# Nanobody mutations against a halobacterial output domain

The target was a halobacterial output domain-containing protein, possibly a single domain of it: MPESPHDRSNAGPQAYRTDGYSMISTRVVLVIADETGTEIDALPTLYETINPEALDQLVESATDRAVSVTFEYYNHRITVTGDGEIDVRPV

The starting nanobody, numbered sequentially along its chain, was: QVQLQESGGGLVQAGGSLRLSCAASGHTFSILSFGWFRQAPGKEREFVGAILSPGNPTSYADSVKDRFTISRDNAKNTVYLEMNNLKPEDTAVYYCAAGYNAKRVLTSPSDYRYWGQGTQVTVSS

All structures and outcomes here are computational predictions, and none was measured in an assay.

## 1. Ser53→Arg/Pro57→Met

With Ser53→Arg/Pro57→Met, the predicted result was a loss of binding relative to the starting design. Both mutations put long, flexible side chains into CDR2. Neither design could be placed reliably on the target, so contacts offered no explanation. The start remained the incumbent, the best design so far.

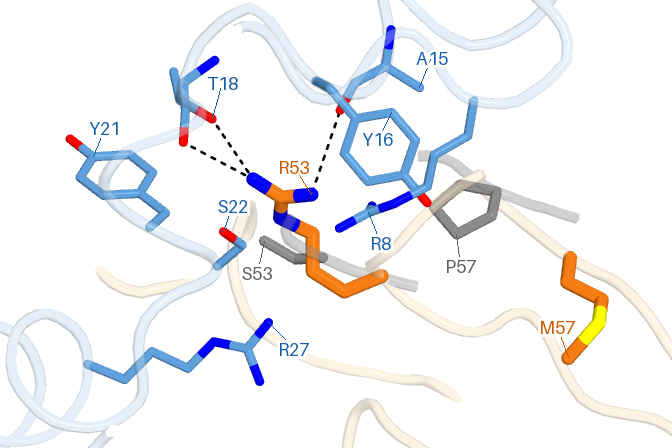
Ser53→Arg/Pro57→Met near target Tyr21, Ser22 and Arg27, with old side chains gray, new ones orange and target residues blue. Each close-up shows one of several predicted models, with close polar atoms joined by dashes; the text follows the consensus of the predictions, so the two can differ.

## 2. Pro54→Glu/Ala102→Trp

Carrying Pro54→Glu/Ala102→Trp, the binder was predicted to bind better than the incumbent. A defined pose emerged, in which Glu54 in CDR2 formed a salt bridge with target Arg27. Trp102 in CDR3 lay against target Ile24 and Arg27 on a helix and Gly84 and Ile86 on a strand. A broad indole suits such a patch of aliphatic side chains and exposed backbone, while a carboxylate complements the arginine. Their separate contributions were unresolved, and both were carried forward.

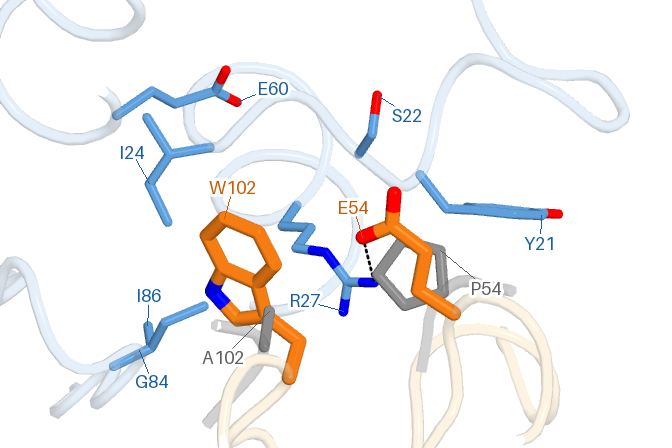
Pro54→Glu/Ala102→Trp with target Ile24, Arg27, Gly84 and Ile86.

## 3. His27→Thr

The modeled complex suggested that His27→Thr tightened binding. In CDR1, the histidine had hydrogen-bonded to target Asp34 through its backbone, whereas the threonine bonded through its side chain, a short hydroxyl donor well suited to a carboxylate.

Binder Val2 and Tyr100 also settled against Asp34, and Arg104 paired with target Glu85. Binder Thr28 lost its bond to Asp34, and Asn101 its contacts with target Asp83 and Gly84. The benefit may therefore have come partly from this wider adjustment. Thr27 joined the incumbent.

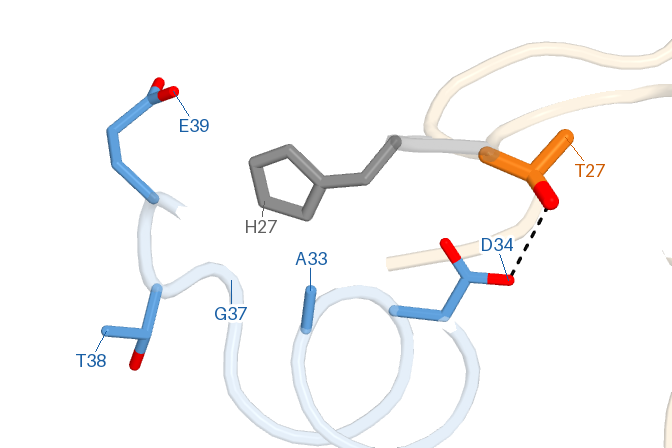
His27→Thr beside target Ala33, Asp34 and Thr38.

## 4. Ser53→Leu/Tyr114→Val

Once Ser53→Leu/Tyr114→Val was introduced, the binder was expected to hold the target far more loosely. Ser53 in CDR2 had hydrogen-bonded to target Arg27, and Tyr114 in CDR3 to target Glu35. Neither hydrocarbon replacement could make such a bond, and the variant had no dependable pose. Losing these polar partners was a plausible cause, though the blame could not be divided. The incumbent stayed.

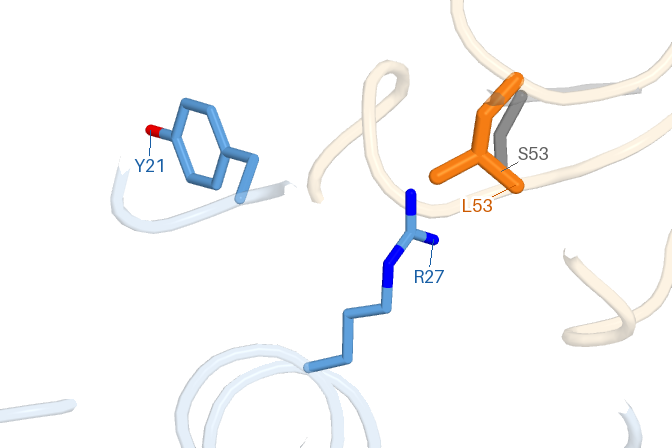
Ser53→Leu near target Tyr21 and Arg27, with the variant laid onto the earlier design's pose.

## 5. Tyr100→Thr/Tyr114→Gln

For Tyr100→Thr/Tyr114→Gln, the computed result was a large loss of binding. Tyr100 in CDR3 had rested against target Val31, Asp34 and Ile86 while hydrogen-bonding to Asp34, and Tyr114 had bonded to Glu35. The variant's position on the target became uncertain. Both replacements can donate hydrogen bonds, so polarity alone seemed insufficient without the reach and ring surface of tyrosine. Neither was kept.

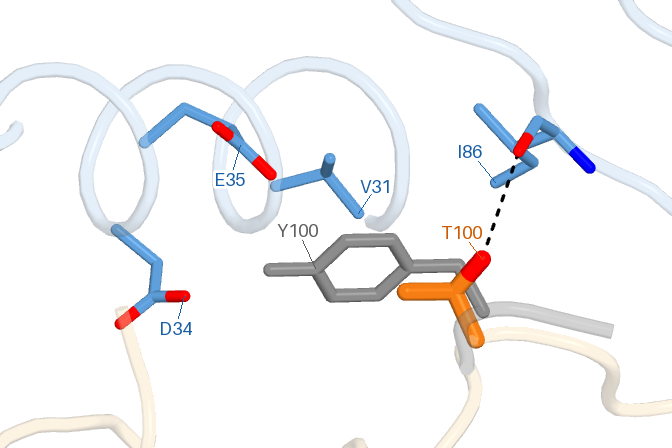
Tyr100→Thr with target Val31, Asp34, Glu35 and Ile86.

## 6. Phe34→Met

With Phe34→Met, the binder was predicted to bind better than the incumbent. This CDR1 position made no consistent target contact with either side chain. Elsewhere, Glu54 recovered its salt bridge to target Arg27, which had lapsed in the incumbent, and Asn101 returned to target Gly84, while Arg104 left target Glu85. The more flexible methionine may have let the loops settle differently, but no direct contact explained the gain. Met34 was carried forward.

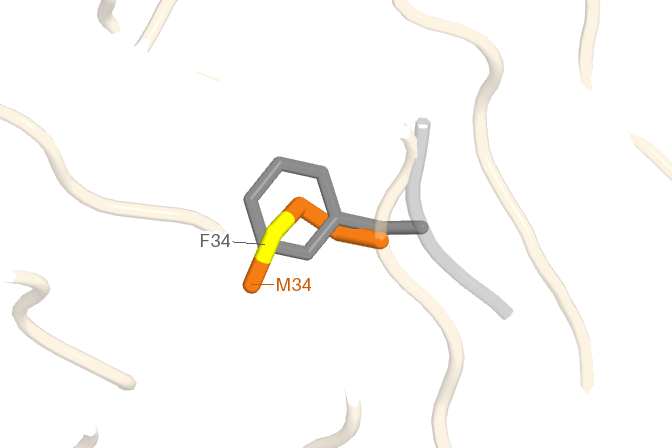
Phe34→Met, with no target residue close enough to be drawn.

## 7. Glu54→Ser/Tyr100→Asp/Asn101→Arg

Modeling indicated that Glu54→Ser/Tyr100→Asp/Asn101→Arg greatly loosened binding. Glu54 had touched target Tyr21 and paired with Arg27, Tyr100 had covered Val31, Asp34 and Ile86, and Asn101 had sat against Gly84. No reliable pose remained. Serine lacked the charge for the salt bridge, aspartate put a negative charge where tyrosine had bonded to Asp34, and arginine added bulk near the strand. Any of these could have contributed, and the incumbent stood.

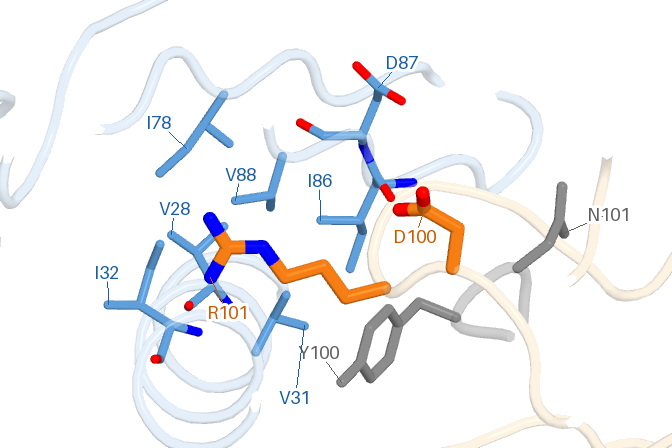
Tyr100→Asp/Asn101→Arg near target Val31, Ile86 and Asp87, with the variant laid onto the earlier design's pose.

## 8. Tyr114→Phe

After Tyr114→Phe, the binder was predicted to bind the target far more loosely. The mutation removed only a hydroxyl, and the hydrogen bond to target Glu35 dwindled to a marginal contact. Trp102 and Arg104 picked up contacts with target Glu85, and Asn101 left Gly84.

This single mutation pointed to the hydroxyl as essential to the predicted fit. Together with the valine and glutamine variants, it suggested that Glu35 needed a donor held at tyrosine's reach. Tyr114 was retained.

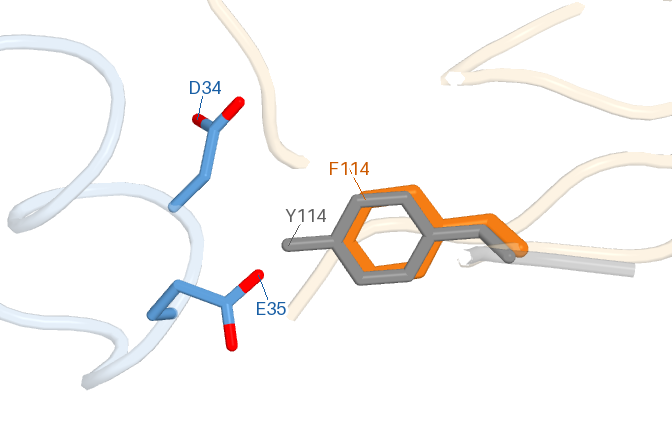
Tyr114→Phe beside target Asp34 and Glu35.

## 9. Leu32→Phe/Ser53→Ile

The predicted effect of Leu32→Phe/Ser53→Ile was a large loss of binding. Position 32 in CDR1 only grazed target Asp34 before and after, while Ile53 replaced the serine's hydrogen bond to target Arg27 with a faint contact. The pose shifted: binder Ile31 and Tyr100 made backbone hydrogen bonds to Arg27, but Val2, Thr28 and Ile31 lost their packing against target Asp34, Leu30 and Val31, respectively. The missing hydroxyl or the added bulk at either site may have unseated the binder. The incumbent was unchanged.

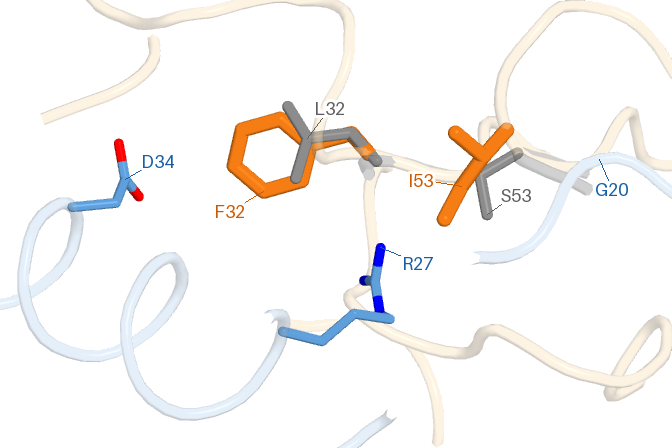
Leu32→Phe/Ser53→Ile with target Gly20, Arg27 and Asp34.

## 10. Gly26→Asn/Gly55→Arg

Carrying Gly26→Asn/Gly55→Arg, the binder was expected to bind much like the incumbent. Asn26 in CDR1 skimmed target Asp34, as the glycine had. In CDR2, where Gly55 had made no lasting contact, arginine lay against target Tyr21 and hydrogen-bonded to the backbone of Asp19. Binder Thr28 also gained a backbone bond to Asp34, and Glu54 a bond to the backbone of target Ser22. These additions may have been too exposed to repay the cost of ordering a long side chain. The pair was not adopted in this trial.

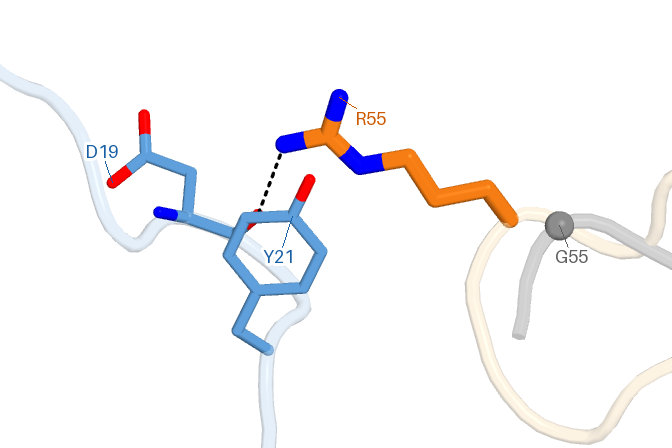
Gly55→Arg with target Asp19 and Tyr21.

## 11. Glu54→Ser/Trp102→Ser

According to the model, Glu54→Ser/Trp102→Ser weakened binding severely. Ser54 no longer engaged target Tyr21 or Arg27. Ser102 only brushed Arg27 and Gly84, losing the tryptophan's packing against Ile24 and Ile86 and its backbone-to-backbone hydrogen bond with Gly84. Binder Arg104 also came close to target Arg65, a like charge. Small polar residues apparently could not replace the carboxylate and indole at the positions that had first given a defined pose. The incumbent stayed.

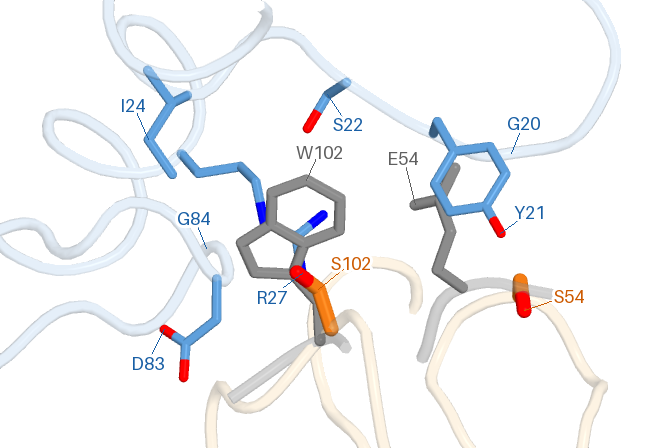
Glu54→Ser/Trp102→Ser with target Tyr21, Ile24, Arg27 and Gly84.

## 12. Ser53→Tyr/Glu54→Leu

Once Ser53→Tyr/Glu54→Leu was in place, the modeled binder held the target more loosely. Tyr53 preserved a hydrogen bond to target Arg27 and added packing against it, but Leu54 gave up both the salt bridge and the Tyr21 contact. Asn101 gained bonds to the target backbone at Asp83 and Gly84, while Ile31 left target Val31 and Arg104 lost its packing with Asp83. The missing negative charge was a likely cause, although the tyrosine's bulk could not be excluded. Neither mutation was kept.

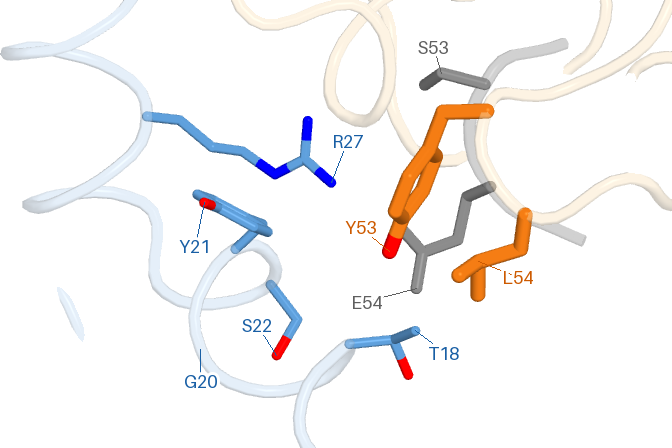
Ser53→Tyr/Glu54→Leu near target Tyr21, Ser22 and Arg27.

## 13. Gly26→Asn/Gly55→Arg/Ser108→Leu

With Gly26→Asn/Gly55→Arg/Ser108→Leu, the computed result was an improvement in binding. Asn26, Arg55 and Thr28 behaved as in trial 10, and Glu54 now bonded to the side chain of target Ser22 as well as its backbone. Position 108 in CDR3 had no persistent target contact as serine or leucine.

Leu108 was the only difference from trial 10, so it appeared to tip the balance in this background. It may have influenced the shape of CDR3, but the contacts did not establish a mechanism. All three mutations entered the incumbent.

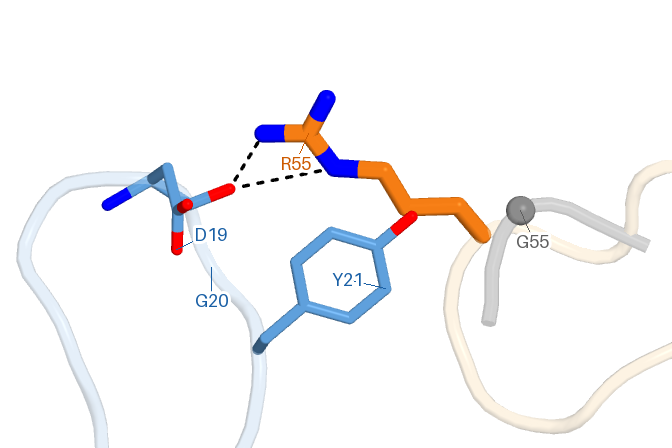
Gly55→Arg beside target Asp19, Gly20 and Tyr21.

## 14. Thr28→Asn/Arg55→Trp/Lys103→Asn

Carrying Thr28→Asn/Arg55→Trp/Lys103→Asn, the binder was predicted to bind far worse than the incumbent. Asn28 kept the backbone bond to target Asp34 but lost threonine's packing with Leu30. Trp55 surrendered the arginine's contacts and only skirted target Arg17 and Asp19. In CDR3, Lys103 had lain along target Asp83 and Gly84 and bonded to the backbones of Ala62 and Gly82, a good use of a long chain ending in an amine. The shorter Asn103 engaged Asp83 and Glu85 instead.

The pose moved, drawing Glu54 away from target Tyr21 and Ser22 and near the like-charged Asp19. No single mutation could be blamed, and none was kept.

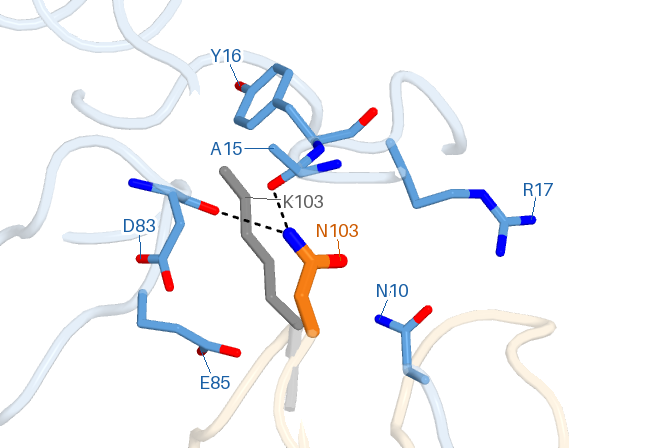
Lys103→Asn near target Asp83 and Glu85, with the old binder laid onto the new pose.

## 15. Arg104→Asn

The modeled complex suggested that Arg104→Asn loosened binding. Arg104 in CDR3 had lain against target Asp83 and formed a salt bridge with it, whereas asparagine offered only a hydrogen bond to its backbone. Asn101 also left target Gly84, while Ile31 gained a backbone bond to target Arg27. The acidic loop seemed to prefer a long, positive partner, and Arg104 stayed.

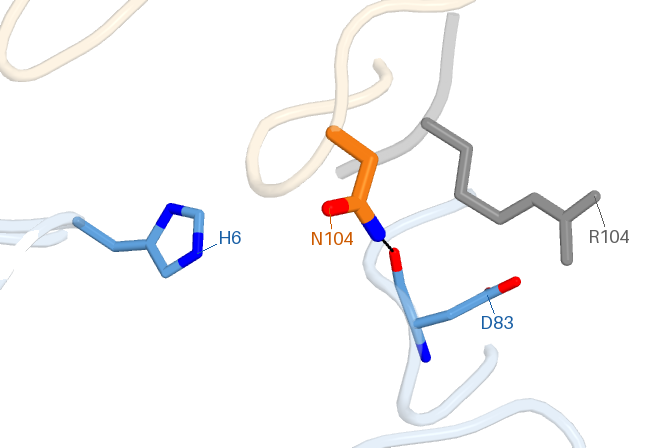
Arg104→Asn with target His6 and Asp83.

## 16. Asn56→Gly

After Asn56→Gly, the binder was expected to bind about as before. Neither residue at this CDR2 position held a steady target contact. Neighboring Arg55 lost its contacts with target Asp19 and Tyr21, perhaps because glycine loosened the loop. As in trial 10, those contacts appeared to add little. The incumbent was retained.

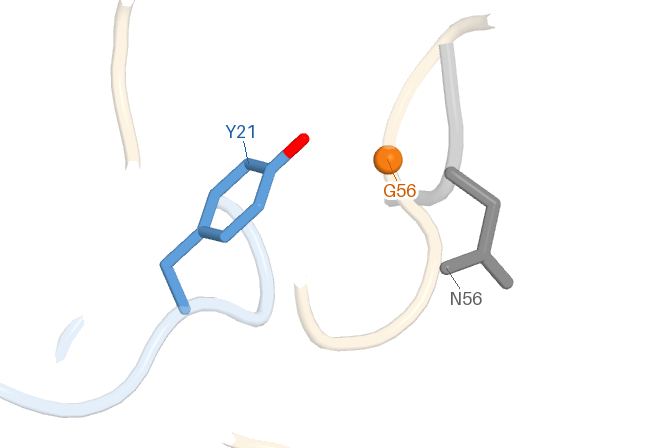
Asn56→Gly near target Tyr21.

## The final design and what the predictions favor

The best design came from trial 13 and carried Gly26→Asn/His27→Thr/Phe34→Met/Pro54→Glu/Gly55→Arg/Ala102→Trp/Ser108→Leu. It was predicted to bind far better than the start, with moderate confidence in its interface.

Its sequence was: QVQLQESGGGLVQAGGSLRLSCAASNTTFSILSMGWFRQAPGKEREFVGAILSERNPTSYADSVKDRFTISRDNAKNTVYLEMNNLKPEDTAVYYCAAGYNWKRVLTLPSDYRYWGQGTQVTVSS

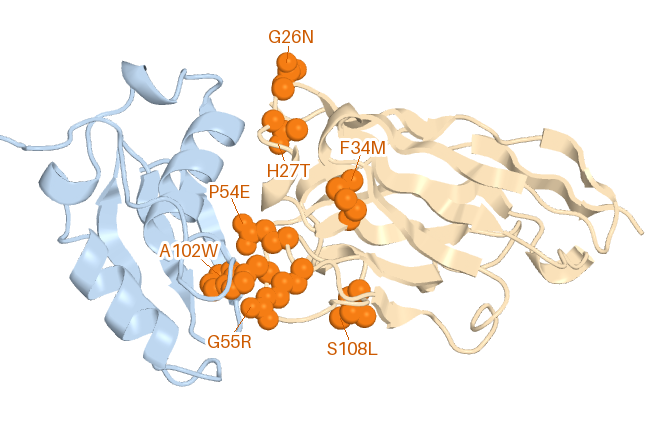
The final complex, with the target pale blue, the binder pale orange and side chains that differ from the start as orange spheres.

The predictions favored a large aromatic at binder position 102, spanning target Ile24, Arg27, Gly84 and Ile86, together with an acid at 54 and a small hydroxyl at 53 facing Arg27. The acidic stretch of the target helix favored hydrogen-bond donors: Thr27 and Tyr100 for Asp34, and Tyr114 for Glu35, the last being the clearest single requirement. Binder Arg113 also paired with Glu35, while Thr28 and Ile31 covered the hydrophobic patch at target Leu30 and Val31, though none of these was tested alone.

The target loop around Asp83 favored long, positive side chains at 103 and 104, with direct evidence for Arg104. Met34 and Leu108 helped without steady target contact, whereas the contacts of Arg55 seemed dispensable.

The predictions argued against removing the hydroxyl at 114 or the charge at 104. With less certainty, because the mutations came in combinations, they also argued against enlarging Ser53, neutralizing Glu54, or shortening Tyr100, Trp102 or Lys103.